# Antibody variants against the Doc toxin

The target is Death on curing protein (Doc toxin) from Cyclobacteriaceae: MEVRFSEWAKICLKEIYDHYSEEASPEKATEIVNKIIDRAETLDNYPDRGRVEDDLISLGKGHRYLQEYHYKIIYKVDSEIVIVTDIFSNYQKPTKKPKRNK

The starting antibody Fv, numbered sequentially along each chain: VH: QVQLVQSGAEVKKPGASVKVSCKGSGYDFDFFFLHWVRQAPGQRLEWIGEILTGLRYIKYNQKFKGRVTLTVDISASTAYMELSSLRSEDTAVYYCARAGFENGVSFFDIWGQGTLVTVSS VL: DVVMTQSPLSLPVTPGEPASISCRSSQSLVNDSGNTYLNWYLQKPGQSPQLLIYGASNRFSGVPDRFSGSGSGTDFTLKISRVEAEDVGVYYCMQGLELPYTFGQGTKVEIK

Predicted complex (target, then binder):
Amino acid sequence: MEVRFSEWAKICLKEIYDHYSEEASPEKATEIVNKIIDRAETLDNYPDRGRVEDDLISLGKGHRYLQEYHYKIIYKVDSEIVIVTDIFSNYQKPTKKPKRNK
Amino acid sequence: QVQLVQSGAEVKKPGASVKVSCKGSGYDFDFFFLHWVRQAPGQRLEWIGEILTGLRYIKYNQKFKGRVTLTVDISASTAYMELSSLRSEDTAVYYCARAGFENGVSFFDIWGQGTLVTVSS
Amino acid sequence: DVVMTQSPLSLPVTPGEPASISCRSSQSLVNDSGNTYLNWYLQKPGQSPQLLIYGASNRFSGVPDRFSGSGSGTDFTLKISRVEAEDVGVYYCMQGLELPYTFGQGTKVEIK
């Protein structure tokens, strides 16, 4: 099963990279973002391993998440592909999730 | 000036491989989605794949999976596309293109000048 | 794969006259958030493609306002209100919603 990042999820990766590149180093930013990517790629064999994302149940699209560091990697299964829809900080307000994950 | 500069034209025999380079300048090369697209003579543009520069995210058009490899040398600000087991139908101009994002939509905002690869016996 | 179909494939025009190019996709290009993943590129003779329109209707920076895009779902149109000599080339629509990304056949615009 293929794992893809939505255009919004790609923007999130860039924001995370820029944050750690400025606050620590480009090497640390690369390490963190690669860990997030690697974590998401494990869904190719086990797409149901994530927990149900309770804050997105109202969207009715079966969103689940994995955690890496303090980030939720929010995803859904669409046909034969896994789509990472958002990479959400645990410190962000939950009410923002529905608009970000459509 | 932001630009992508590609390696020069290549002539190859069937069964050989070719490696096209794409050097970025005028922007931070790290952490951009870079795409490869080709255009055979008189035909439409065809997407080959994408790579997130400096990171472990690569996606290929399944038509080319097994024959194409995308890589990046961050220290040289250069991406590469290698196509193996060349056939005459692989004769095309090969482009690299950088993705831009606006209003939740991506697009190819900067294109390399193209590299003609000719496969002939 | 999403099939992109352009019409016409050849479009001779007189300078100063309008031009219209149609693009159809085999499936909707609108994602769940309402964003439309249809872009238009122009490839002038001997040049690389250049972006004209993104998201069906947004002009890219530096693109003249004689270019406009419209459409929704599966049917899209690029219009040039007054064709100029520098507008000659091949116009491509492209979908960016699903892998592999796919292009239309191209519409060759040339001065009559």
């Amino acid at each position: 099963m293929e794992v893809r990042f939505s255009e919004w999820a790609k923007i999130c990766l860039k924001e995370i990279y820029d944050h750690y590149s400025e606050e620590a180093s480009p090497e640390k930013a690369t390490e963190i973002v690669n860990k997030i990517i690697d974590r998401a790629e494990t869904l190719d064999n086990y797409p149901d391993r994530g927990r149900v994302e309770d804050d997105l149940i109202s969207l009715g699209k079966g969103h689940r998440y994995l955690q890496e560091y303090h980030y939720k990697i929010i995803y859904k299964v669409d046909s034969e592909i896994v789509i990472v829809t958002d990479i959400f900080s645990n410190y962000q307000k939950p009410t923002k999730k529905p608009k970000r994950n459509k | 000036q932001v630009q992508l500069v590609q390696s020069g034209a290549e002539v190859k025999k069937p069964g050989a491989s070719v490696k096209v380079s794409c050097k970025g300048s005028g922007y931070d090369f790290d952490f951009f989605f870079l795409h490869w697209v080709r255009q055979a003579p008189g035909q439409r543009l065809e997407w080959i794949g994408e790579i997130l520069t400096g990171l472990r995210y690569i996606k290929y058009n399944q038509k080319f999976k097994g024959r194409v490899t995308l890589t990046v040398d961050i220290s040289a600000s250069t991406a590469y596309m290698e196509l193996s087991s060349l056939r005459s139908e692989d004769t095309a101009v090969y482009y690299c293109a950088r993705a831009g994002f606006e209003n939740g939509v991506s697009f190819f905002d900067i294109w390399g000048q193209g590299t003609l690869v000719t496969v002939s016996s | 794969d999403v099939v992109m179909t352009q019409s016409p494939l050849s479009l001779p025009v007189t300078p100063g006259e309008p031009a219209s190019i149609s693009c159809r996709s085999s499936q909707s290009l609108v994602n769940d958030s309402g964003n439309t993943y249809l872009n238009w590129y122009l490839q002038k003779p001997g040049q690389s493609p250049q972006l004209l329109i993104y998201g069906a209707s947004n002009r890219f920076s530096g693109v003249p306002d004689r270019f406009s895009g419209s459409g929704s779902g599966t049917d899209f149109t690029l219009k040039i209100s007054r064709v100029e000599a520098e507008d000659v080339g091949v116009y491509y629509c492209m979908q960016g919603l699903e892998l592999p990304y796919t292009f239309g056949q191209g519409t060759k615009v040339e001065i009559k």

All structures and binding outcomes here are computed, not measured.

## 1. Heavy Y57L

Heavy Tyr57 in CDR-H2 rests against target Phe5. True or false: Y57L changes predicted binding very little?

False; it deteriorates sharply, and the parent stays. The variant cannot be placed reliably, but leucine may lack the broad aromatic face that suits Phe5.

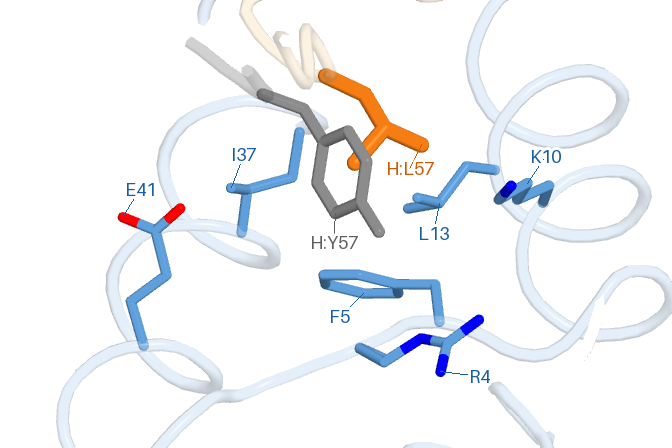
Heavy Y57L near target Phe5 and Ile37, with the old side chain gray, the new one orange and target residues blue. Throughout, dashed lines are the polar contacts of just the one model drawn; a bond that most other predictions lack is treated as absent in the text.

## 2. Heavy F33L

Heavy Phe33 in CDR-H1 lies against target Lys10. Where does F33L stand relative to the parent?

Level in predicted binding, and it is not kept. Leucine only grazes Lys10, so close packing here seems dispensable.

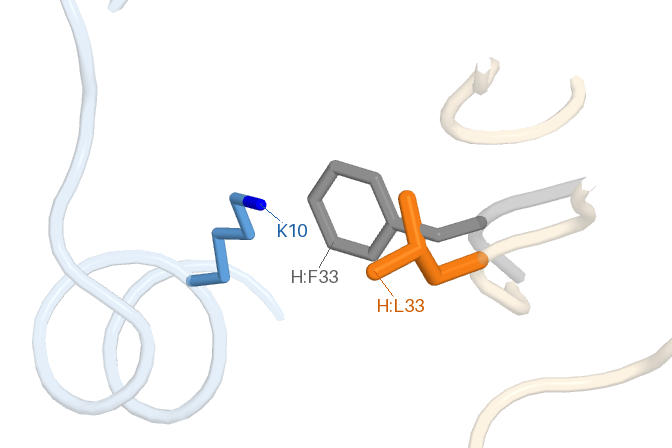
Heavy F33L beside target Lys10.

## 3. Heavy Y57M and light S33E

Heavy Tyr57 meets target Phe5, while light Ser33 in CDR-L1 brushes target Lys102. Does Y57M with S33E retain, exceed or fall short of the parent's binding?

It is predicted to fall far short and is dropped. No dependable structure emerges. Losing the tyrosine again is a plausible cause, though either replacement could contribute.

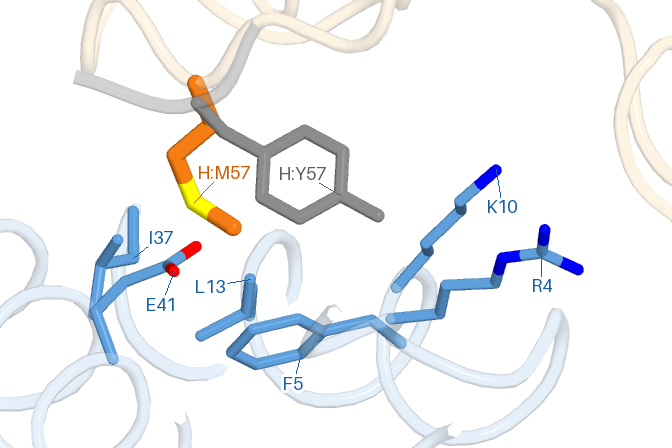
Heavy Y57M laid onto the parent's pose, near target Phe5 and Ile37.

## 4. Heavy G54R

Heavy Gly54 in CDR-H2 just reaches target Thr30. Would G54R make binding worse or better?

Neither, by prediction, so glycine stays. Arginine skims target Tyr17 and Thr30. Heavy Asp30 gains a hydrogen bond to Tyr17 while heavy Arg56 loses target Asn34, perhaps an even trade.

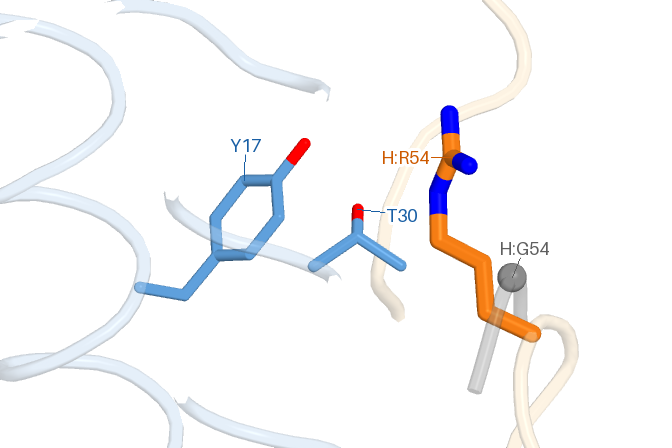
Heavy G54R with target Tyr17 and Thr30.

## 5. Heavy A99L

Heavy Ala99 in CDR-H3 has no lasting target contact. Does A99L weaken or strengthen binding?

It greatly strengthens predicted binding, and this variant becomes the parent. Leucine only brushes target Glu7 and Lys10, but heavy Ser106 now packs against Glu7, and light Ser33 hydrogen-bonds to the backbone of target Lys99. The added bulk may brace the surrounding loops.

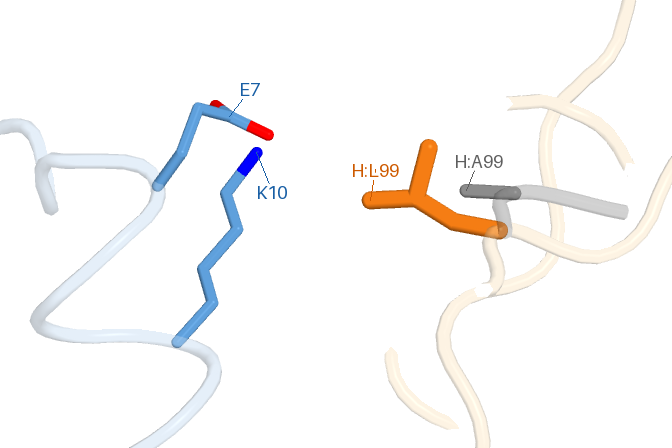
Heavy A99L with target Glu7 and Lys10.

## 6. Heavy L55S

Heavy Leu55 in CDR-H2 sits against target Thr30, Val33 and Asn34. True or false: L55S leaves predicted binding nearly unchanged?

True, and the parent stays. Serine lightly touches target Asn34 and Ile37. Heavy Phe31 shifts from target Leu13 and Lys14 to Thr30 and Val33, possibly covering for the missing leucine.

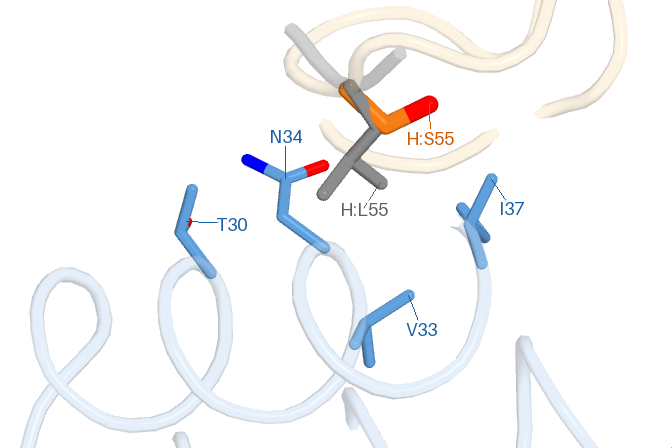
Heavy L55S with target Thr30, Val33, Asn34 and Ile37.

## 7. Heavy L55I

Heavy Leu55 still lies along that target helix. Where does L55I stand against the parent?

Behind in predicted binding, so it is set aside. Isoleucine meets the same residues, while light Asp32 loses target Lys102. The contacts give no clear explanation, though a side chain branching nearer the backbone may fit this loop less comfortably than leucine or serine.

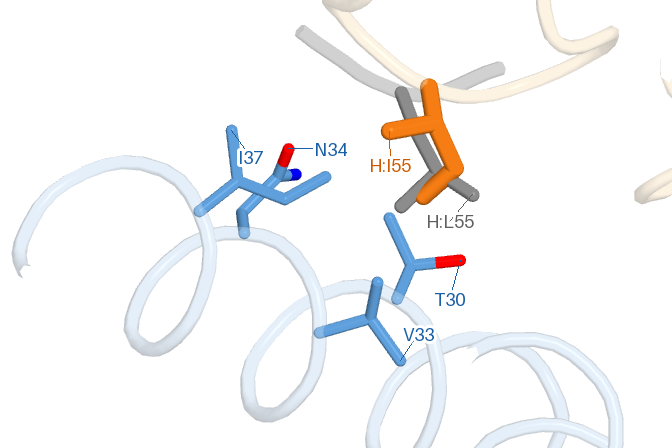
Heavy L55I with target Thr30, Val33, Asn34 and Ile37.

## 8. Light G96N

Light Gly96 in CDR-L3 grazes target Glu7. Does G96N retain, exceed or fall short of the parent's binding?

It exceeds it in the prediction and is carried forward. Asparagine also scarcely reaches Glu7, so target contacts do not explain the gain.

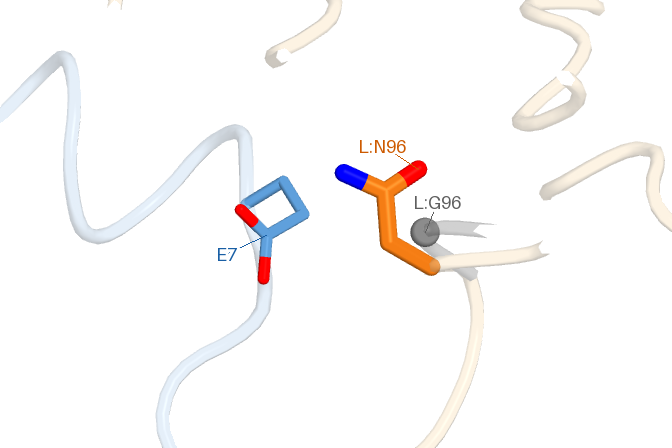
Light G96N beside target Glu7.

## 9. Light L99D

Light Leu99 in CDR-L3 packs against target Arg4 and makes a backbone hydrogen bond to it. Would L99D make binding worse or better?

Neither is predicted, and leucine stays. Aspartate forms a salt bridge with Arg4, but the backbone bond disappears and its negative charge sits near target Glu7. These effects may cancel.

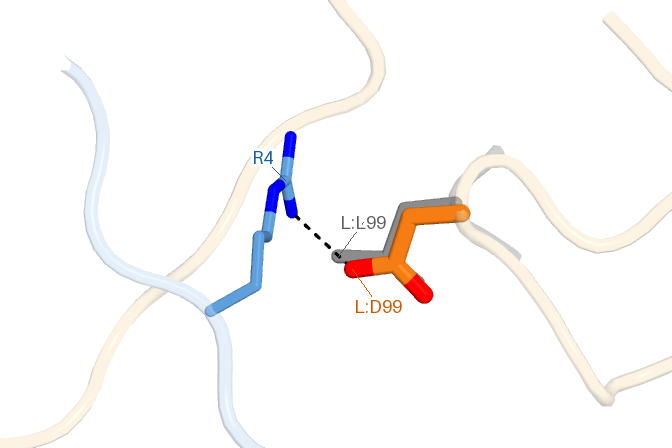
Light L99D beside target Arg4.

## 10. Heavy S106N and light L99Y

Heavy Ser106 in CDR-H3 hydrogen-bonds to target Glu7, and light Leu99 holds target Arg4. Does S106N with L99Y weaken or strengthen binding?

It greatly weakens predicted binding, and the pair is dropped. Asparagine bonds to Glu7 and touches target Ile11. Tyrosine bonds to target Lys10 but gives up the backbone bond to Arg4, and heavy Phe101 leaves Lys10. The larger side chains may crowd this patch, though neither can be blamed alone.

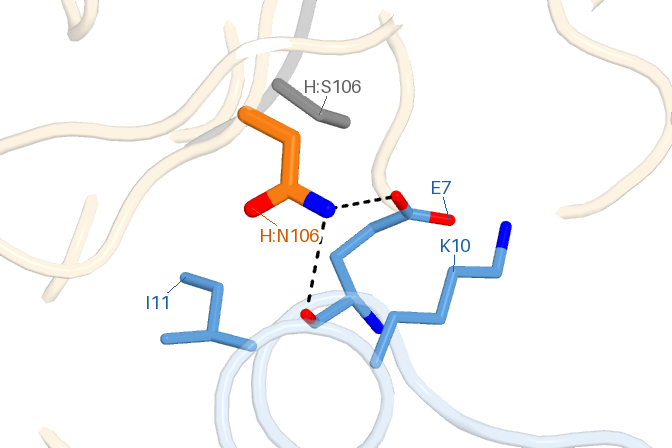
Heavy S106N with target Glu7, Lys10 and Ile11.

## 11. Heavy F31Y

Heavy Phe31 in CDR-H1 lies across target Leu13, Lys14 and Tyr17. True or false: F31Y changes predicted binding very little?

True, so phenylalanine remains. Tyrosine keeps Tyr17 and exchanges the other packing for a backbone hydrogen bond to Lys14, apparently of similar worth.

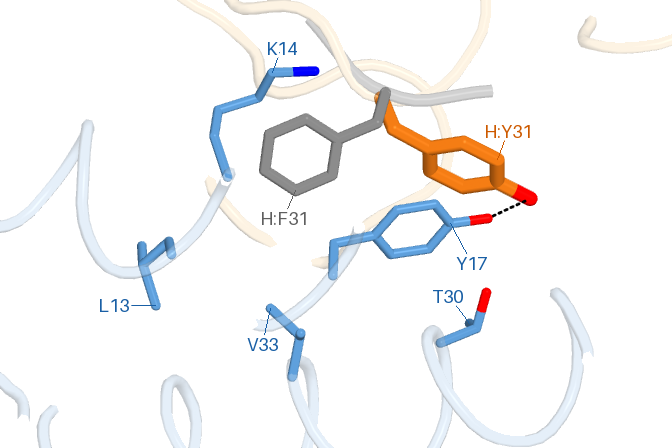
Heavy F31Y with target Leu13, Lys14 and Tyr17.

## 12. Light D32F

Light Asp32 in CDR-L1 forms salt bridges with target Lys61 and Lys76 and touches Lys102. Where does D32F stand relative to the parent?

Level in predicted binding, and it is not adopted. Phenylalanine lies against target Lys99 and Lys102. Salt bridges exposed to water often contribute little, which may be why packing can replace them.

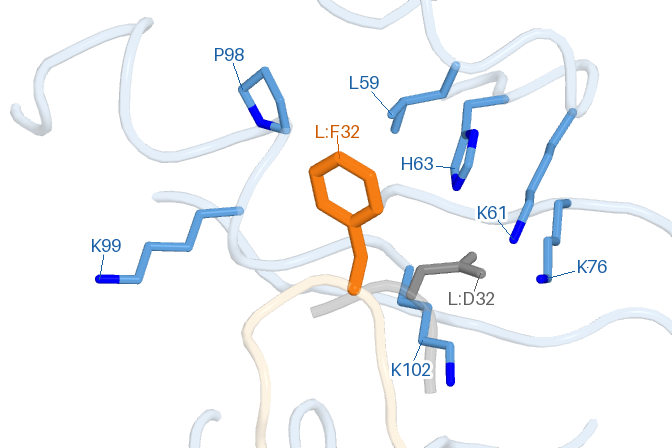
Light D32F with target Lys61, Lys76, Lys99 and Lys102.

## 13. Heavy F32N and heavy L55S

Heavy Phe32 in CDR-H1 has no consistent target contact, while heavy Leu55 covers target Thr30, Val33 and Asn34. Does F32N with L55S retain, exceed or fall short of the parent's binding?

It is predicted to exceed it, and both replacements join the parent. Asparagine hydrogen-bonds to target Lys14, which heavy Phe33 now also touches. Serine again makes little contact, and heavy Phe31 moves onto Thr30 and Val33. L55S alone is neutral in an earlier parent, which points toward the asparagine, though the two may cooperate.

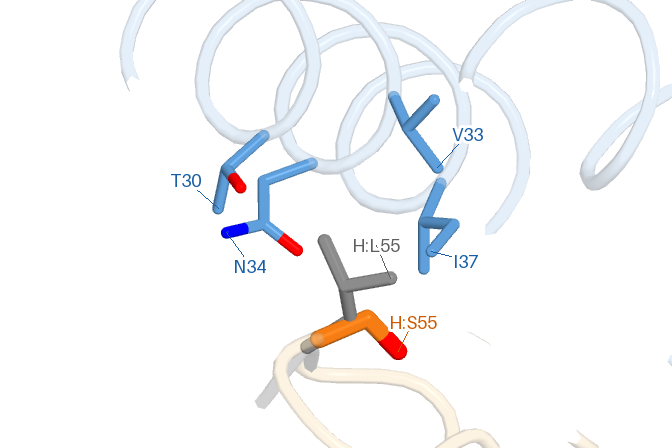
Heavy L55S with target Thr30, Val33, Asn34 and Ile37.

## 14. Heavy L99Y

Heavy Leu99 in CDR-H3 skims target Glu7 and Lys10. Would L99Y make binding worse or better?

Neither, as modelled, so leucine stays. Tyrosine packs against Glu7 and hydrogen-bonds to it, while light Tyr101 loses its packing there. Filling the space that alanine leaves seems to matter more than adding a bond.

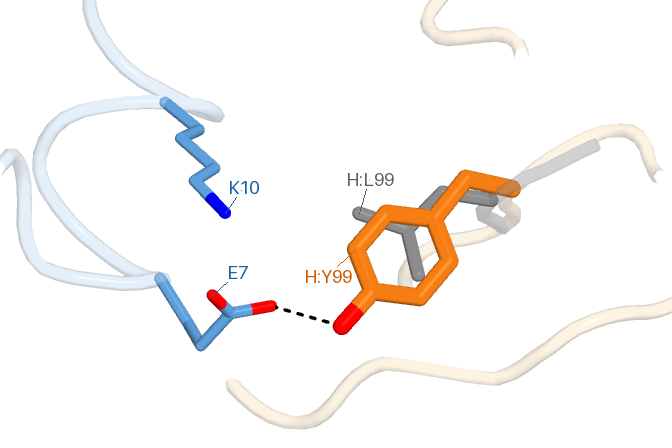
Heavy L99Y with target Glu7 and Lys10.

## 15. Heavy F31S

Heavy Phe31 now rests on target Tyr17, Thr30 and Val33. Does F31S weaken or strengthen binding?

Neither; predicted binding is steady, and the parent stays. Serine keeps Tyr17 and hydrogen-bonds to target Lys14 and Asp18, while heavy Asn32 and Phe33 lose Lys14. The new polar contacts may offset the losses.

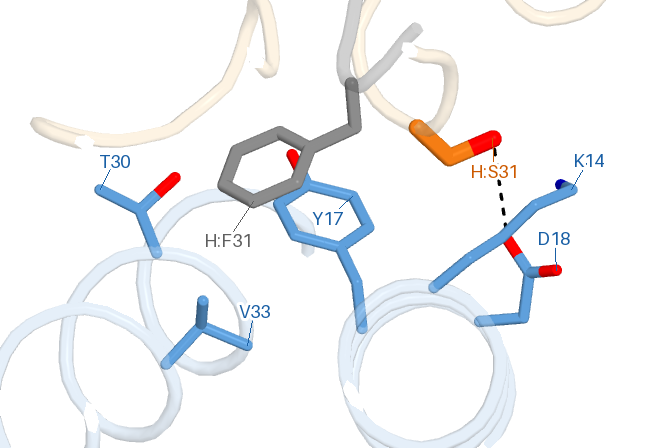
Heavy F31S with target Lys14, Tyr17 and Asp18.

## What the predictions favor

The best design carries heavy F32N, L55S and A99L with light G96N, and is predicted to bind far better than the start: VH: QVQLVQSGAEVKKPGASVKVSCKGSGYDFDFNFLHWVRQAPGQRLEWIGEILTGSRYIKYNQKFKGRVTLTVDISASTAYMELSSLRSEDTAVYYCARLGFENGVSFFDIWGQGTLVTVSS VL: DVVMTQSPLSLPVTPGEPASISCRSSQSLVNDSGNTYLNWYLQKPGQSPQLLIYGASNRFSGVPDRFSGSGSGTDFTLKISRVEAEDVGVYYCMQNLELPYTFGQGTKVEIK

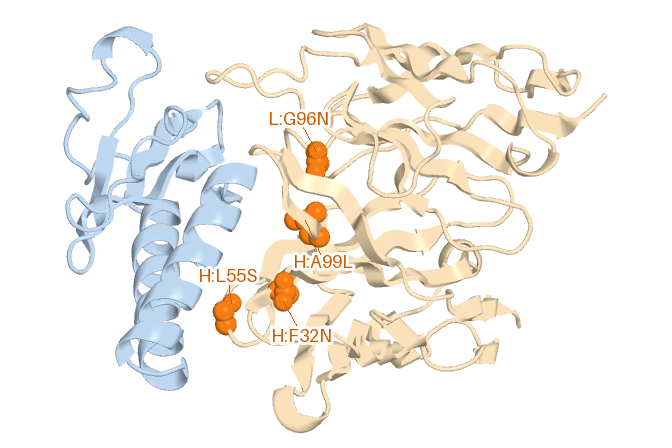
The final complex, with the target pale blue, the binder pale orange and side chains that differ from the start as orange spheres.

The modelled interface centers on the target helix bearing Glu7, Lys10 and Lys14. Heavy Ser106 and light Tyr101 offer hydroxyls to Glu7, heavy Glu50 pairs with Lys10, and heavy Phe101 lies along the helix. Alongside, heavy Arg56 and Lys59 pair with target Asp38 and Glu41, heavy Tyr57 meets target Phe5, and light Leu99 holds target Arg4.

The predictions favor an aromatic tyrosine at heavy 57, a bulky leucine or tyrosine at heavy 99, asparagine at light 96, and a polar asparagine at heavy 32 together with a small serine at heavy 55. Heavy 31, 33 and 54 and light 32 tolerate the replacements tried. The predictions argue against an aliphatic residue at heavy 57, isoleucine at heavy 55, and enlarging heavy 106 and light 99 together, even when that adds hydrogen bonds.